Biochemist: The target is a Streptomyces tetratricopeptide repeat protein: MKDSVNAATGRAWLACDQPARAVPFLRSRVEATAPAYPRDHLYAVLDLADTVHQCGDGDQARELLDQAEGLIGTVNSQRMVHRFDALSSAVAAA

The starting minibinder is: SNSEVEYFAEILEELLALLKKKLGKKQKKKIIAIIEKYEEKLNEAKSDEEIVDILVEMIIALFRASGANDDKKLKKYGEKAEKKMAQ

Co-folded model of the target and the binder:
Amino acid sequence: MKDSVNAATGRAWLACDQPARAVPFLRSRVEATAPAYPRDHLYAVLDLADTVHQCGDGDQARELLDQAEGLIGTVNSQRMVHRFDALSSAVAAA
Amino acid sequence: SNSEVEYFAEILEELLALLKKKLGKKQKKKIIAIIEKYEEKLNEAKSDEEIVDILVEMIIALFRASGANDDKKLKKYGEKAEKKMAQ
Repeated sequence: MKDSVNAATGRAWLACDQPARAVPFLRSRVEATAPAYPRDHLYAVLDLADTVHQCGDGDQARELLDQAEGLIGTVNSQRMVHRFDALSSAVAAA
Repeated sequence: SNSEVEYFAEILEELLALLKKKLGKKQKKKIIAIIEKYEEKLNEAKSDEEIVDILVEMIIALFRASGANDDKKLKKYGEKAEKKMAQ
């Protein structure tokens, strides 16, 4: 119901360098964009993965990146591929 | 209406993206307090009309707290919210 409100609120917390506070709103966005909207869902999953990584939760970040890997082939976006690769490398090195 | 909720939520997201580039520590504390206040109000809202009013107030508060009066895009987003509030 509040996908745009959840996205805006999560982005607000990220703009203030408060990733832990952003997590519940970004998680709600992942749930709201589930498989019917694969491009939007990929964006939401990568945003959440990046955010939980910033919070130090490498296990959650890896689980989300596994989901993103399954989605990346359904979108035709080099920007998203580069973002996925960069985040995967960062999470692996942590 | 739902379309107005989406319109002002998009303006809020764009304004916050611009603010991320400009925030200093003092302004960050002000922005955090504003977000806390309006998150609480959004949780209590019971209609799309209430959500729109809260988003409009939030955009105006964030714009004024930013101190970036000379940024054309930030000013444009603040003015859109102020116009809606005046209605």

Structural biologist: All structures and binding effects here are predicted; none are measured.

Biochemist: Does L to V at binder position 19 improve binding over the start?

Structural biologist: Yes, predicted binding improves, making this the working design. Neither side chain at this first-helix position steadily touches the target. Binder I51 gains contact with target K2, but the cause of the improvement is unclear.

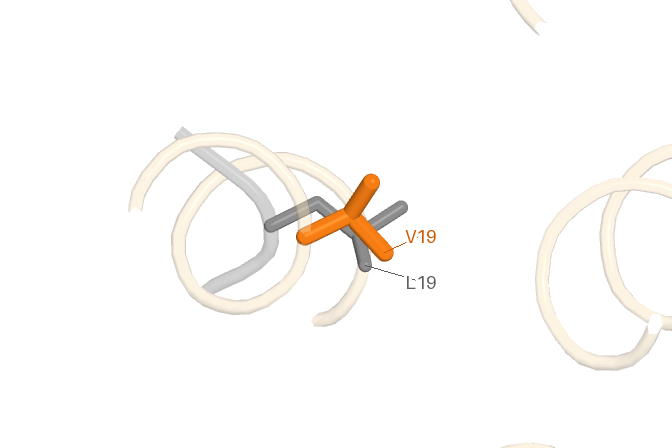
L to V at position 19, old side chain gray and new orange, with no target residue (blue elsewhere) close enough to draw. Throughout, dashed lines are the polar contacts of just the one model drawn; the text follows the consensus of the predictions, so the two can differ.

Biochemist: Do E to L at position 6, L to E at 16 and K to H at 28 improve recognition?

Structural biologist: No, predicted recognition worsens greatly, and no reliable pose emerges. In the working design, E6 hydrogen-bonds to target S4, L16 rests against target A12 and A15, and K28 forms a salt bridge with target D17. The blame cannot be apportioned.

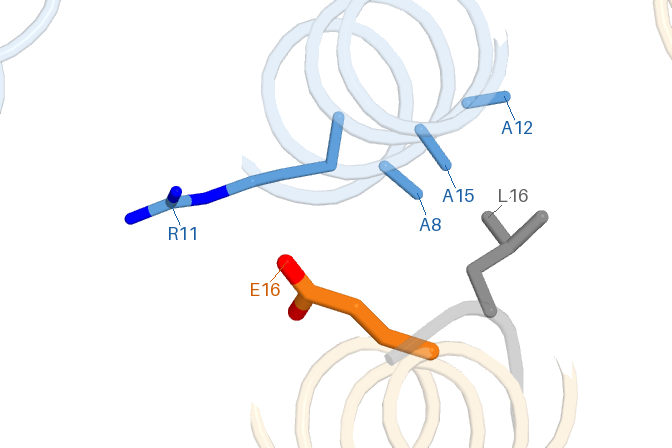
L to E at position 16, overlaid on the earlier pose, with target A8, R11, A12 and A15.

Biochemist: Is combining L to T at position 16, K to E at 28 and I to S at 35 deleterious?

Structural biologist: Yes, severely so in the prediction, again without a dependable pose. Two hydrophobic side chains around target A12 become small and polar, and a negative charge replaces the partner of target D17. Any of these could contribute.

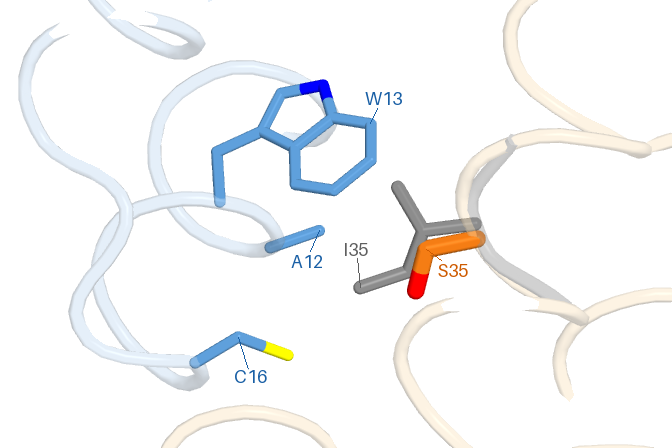
I to S at position 35, overlaid on the earlier pose, with target A12, W13 and C16.

Biochemist: Is E to P at position 39 likely to harm binding?

Structural biologist: Yes, harm is expected. Binder E39 hydrogen-bonds to target W13 and touches F25. Proline lacks that bond and may distort the second helix; the pose shifts, placing it against target A12, W13 and C16.

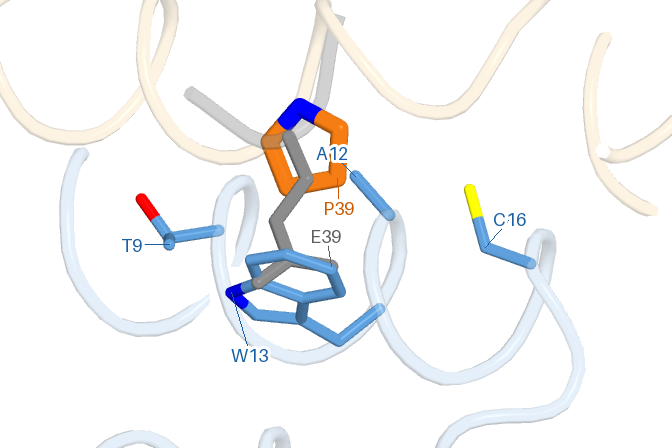
E to P at position 39, the old binder overlaid on the new pose, with target T9, A12, W13 and C16.

Biochemist: Does L to Q at position 42 improve on the working design?

Structural biologist: No, predicted binding declines sharply. Glutamine keeps leucine's contact with target V5 and adds a hydrogen bond to target T9, which may not repay the cost of taking a polar amide out of water.

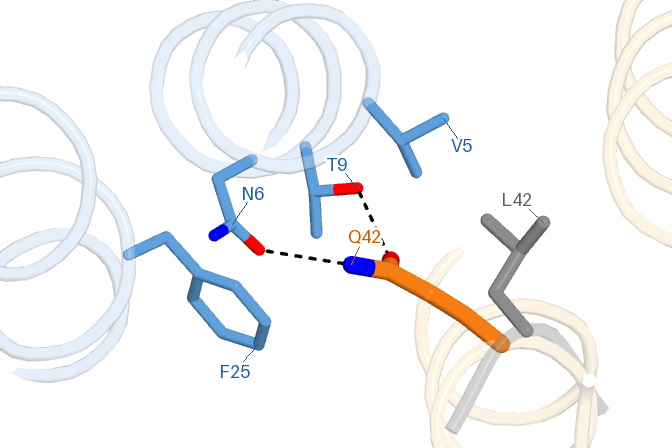
L to Q at position 42, with target V5, N6, T9 and F25.

Biochemist: Does I to T at position 32 confer better recognition?

Structural biologist: No, modelled recognition is far worse. Isoleucine lies against target W13, C16 and Q18. Threonine hydrogen-bonds to Q18 but loses C16, suggesting that this patch needs nonpolar coverage more than another polar bond.

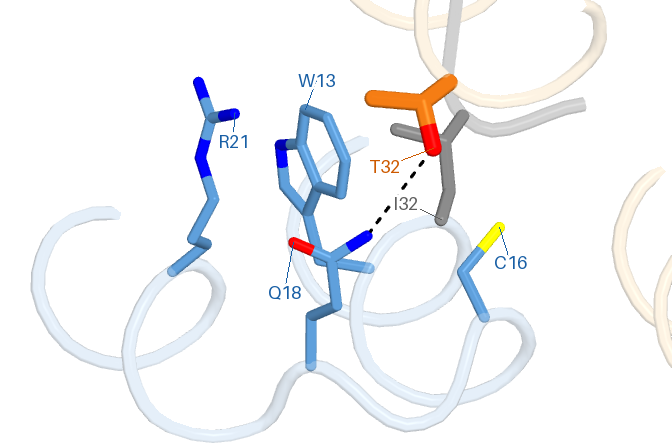
I to T at position 32, with target W13, C16, Q18 and R21.

Biochemist: Is I to W at position 35 deleterious?

Structural biologist: Yes, it is predicted to be highly deleterious. Tryptophan retains target A12 and W13 and hydrogen-bonds to T9. However, binder L12 loses target A8, and binder K28 and E39 lose hydrogen bonds, so the bulky ring probably disturbs the surrounding fit.

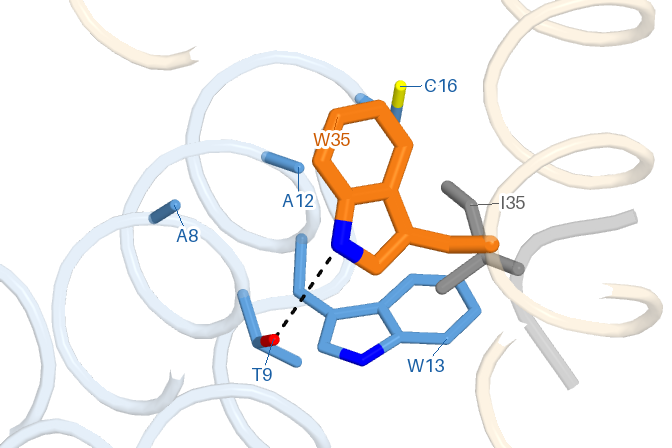
I to W at position 35, with target A8, T9, A12, W13 and C16.

Biochemist: Is L to V at position 12 likely to hurt?

Structural biologist: Yes, binding is expected to weaken. Leucine reaches from the first helix to target A8, while valine, apparently too short, makes no lasting contact.

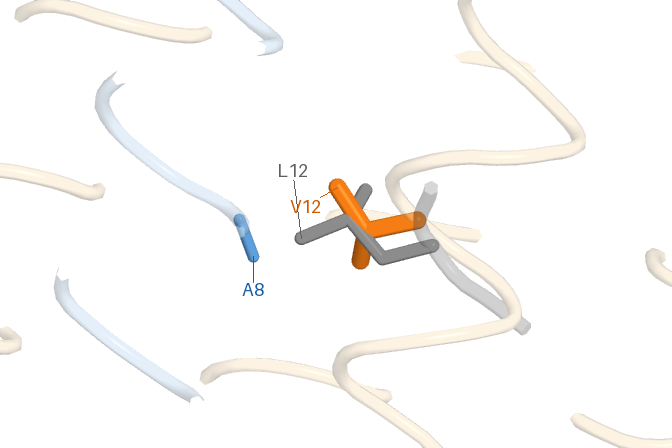
L to V at position 12, with target A8.

Biochemist: Does the variant with E to Y at position 10 bind better?

Structural biologist: Yes, computed binding improves, and the replacement joins the working design. Neither residue has a steady target partner, and binder K28 loses its hydrogen bond to the backbone of target C16, so the contacts don't explain the gain.

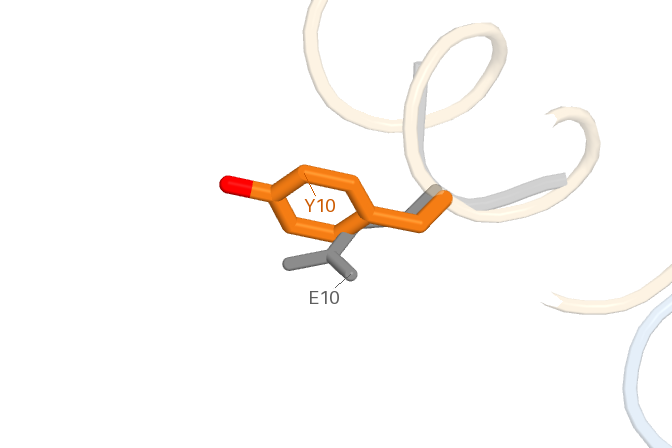
E to Y at position 10, with no target residue close enough to draw.

Biochemist: Does L to M at position 12 improve recognition?

Structural biologist: No, predicted recognition falls steeply. Methionine reaches target A12 as well as A8, but binder V5 loses target K2 and binder L23 loses target C16. With valine also faring worse, leucine's particular shape seems to matter.

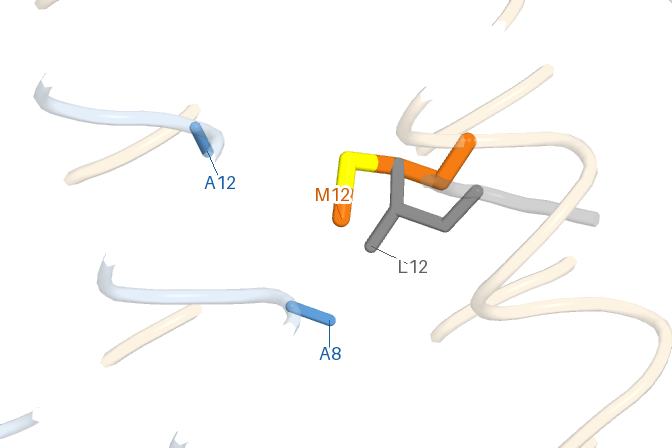
L to M at position 12, with target A8 and A12.

Biochemist: Is E to S at position 13 deleterious?

Structural biologist: Yes, it is modelled as deleterious. Glutamate lies along target A7, A8 and R11, whereas serine only grazes the latter two, probably leaving too much of that surface uncovered.

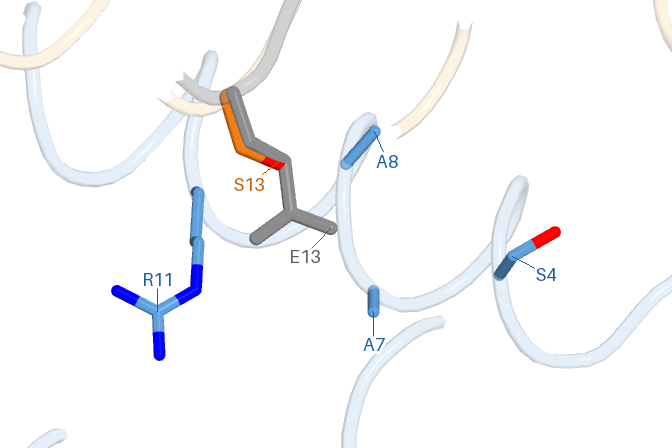
E to S at position 13, with target S4, A7, A8 and R11.

Biochemist: Is L to M at position 15 likely to be harmful?

Structural biologist: Yes, harm is predicted. Neither residue consistently meets the target. Binder I31 takes over from L23 against target C16, but that offers no clear explanation.

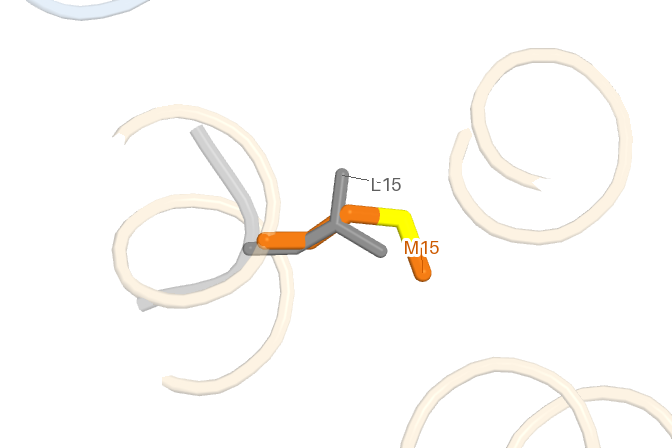
L to M at position 15, with no target residue close enough to draw.

Biochemist: Do E to I at position 13, L to M at 15 and L to I at 23 together improve binding?

Structural biologist: Yes, predicted binding improves, and all three enter the working design. Binder I13 keeps target A7, A8 and R11, and its hydrocarbon may suit the alanines and arginine's nonpolar stem. Binder M15, unfavorable alone, still lacks a steady partner. In the binder's loop, L23 rests on target C16, while I23 only brushes A15 and C16. No single replacement can take the credit.

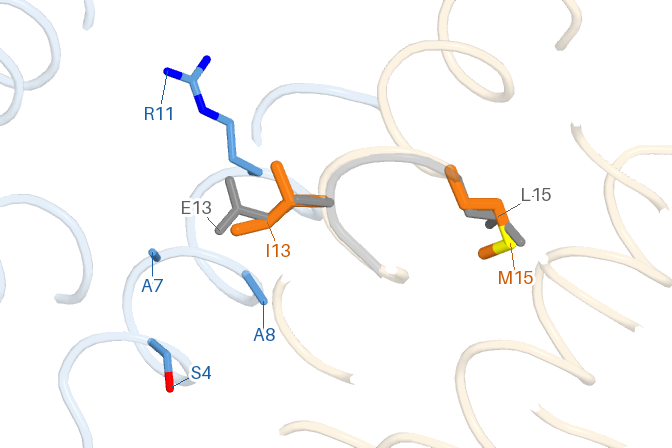
E to I at position 13 and L to M at 15, with target S4, A7, A8 and R11.

Biochemist: Does S to A at position 66 confer better recognition?

Structural biologist: No, computed recognition is much worse. This third-helix position has no stable target contact either way. Binder I23 gains contact with target A15, which leaves the loss unexplained.

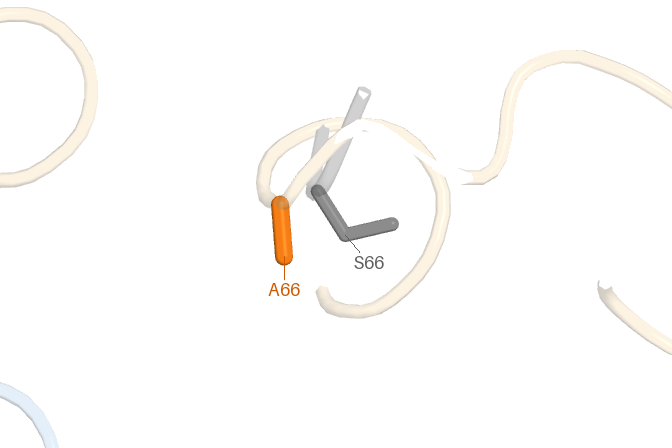
S to A at position 66, with no target residue close enough to draw.

Biochemist: Is I to F at position 32 deleterious?

Structural biologist: Yes, predicted binding suffers. Phenylalanine keeps target W13, C16 and Q18 and adds R21, but binder K28 loses target C16. Taken with threonine, this suggests that size and shape matter alongside hydrophobicity.

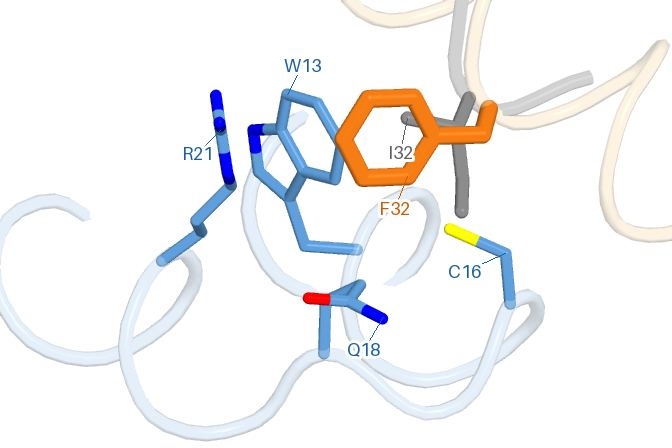
I to F at position 32, with target W13, C16, Q18 and R21.

Biochemist: Is E to P at position 36 likely to hurt binding?

Structural biologist: Yes, weaker binding is expected. Proline still touches target W13 but gives up glutamate's salt bridge with target R21. Lacking a backbone amide hydrogen, it may also destabilize the second helix.

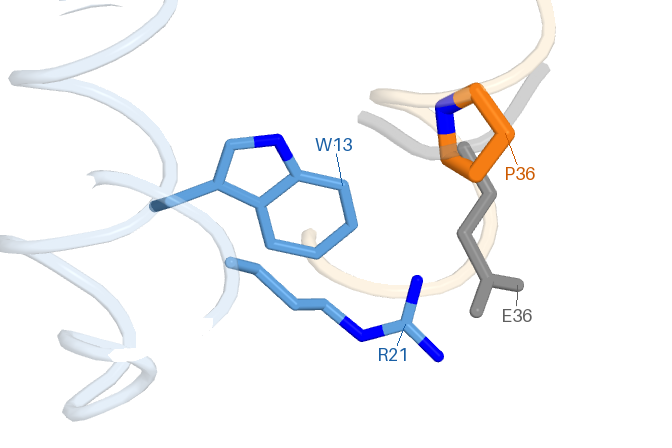
E to P at position 36, with target W13 and R21.

Biochemist: Does D to S at position 48 improve on the working design?

Structural biologist: No, modelled binding drops sharply. Aspartate in the third helix forms a salt bridge with target K2, while serine merely skims target M1. Losing the charge pair is the likely cause.

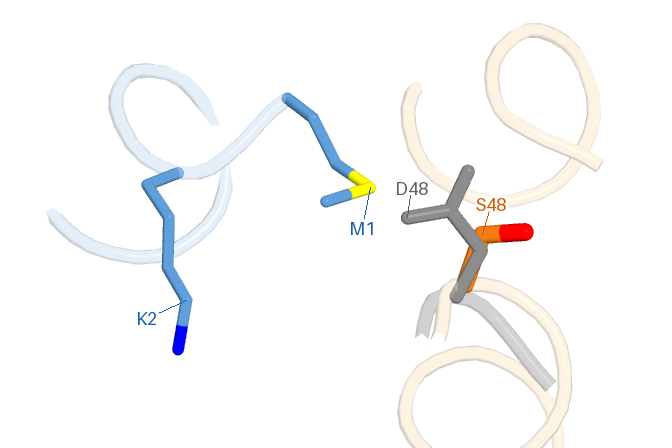
D to S at position 48, with target M1 and K2.

Biochemist: Does I to L at position 13 improve recognition?

Structural biologist: No, predicted recognition worsens greatly. Leucine keeps target A8 and R11 but loses A7. The two side chains are isomers, so where they branch probably decides the fit.

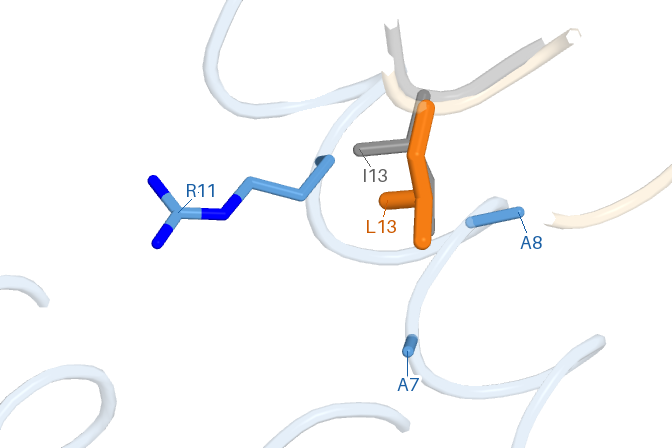
I to L at position 13, with target A7, A8 and R11.

Biochemist: Which design is best overall?

Structural biologist: The one carrying Y10, I13, M15, V19 and I23, which is predicted to bind far better than the start, with a confidently modelled interface: SNSEVEYFAYILIEMLALVKKKIGKKQKKKIIAIIEKYEEKLNEAKSDEEIVDILVEMIIALFRASGANDDKKLKKYGEKAEKKMAQ

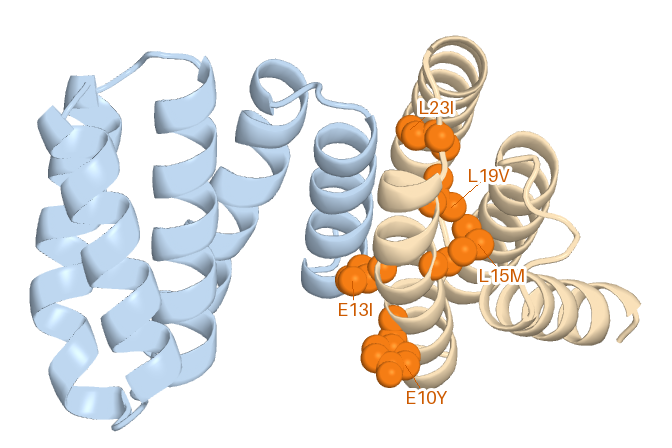
The final complex, target pale blue and binder pale orange, with side chains that differ from the start as orange spheres.

Biochemist: What does this target want from a binder?

Structural biologist: The predictions favor closely fitted aliphatic side chains on two helices. Binder L12, I13 and L16 cover the target's alanine-rich stretch from A7 to A15. Binder I32 and I35 meet target W13, and binder L42 meets target V5.

Around these, they favor complementary charges: binder K28 with target D17, binder E36 with target R21, and binder D48 with target K2. Binder E39 adds a hydrogen bond to target W13.

They disfavor polar replacements at 32 and 42, bulky rings at 32 and 35, proline at 36 and 39, and even conservative changes to binder L12 and I13. They also favor keeping binder Y10, V19 and S66, although none steadily touches the target.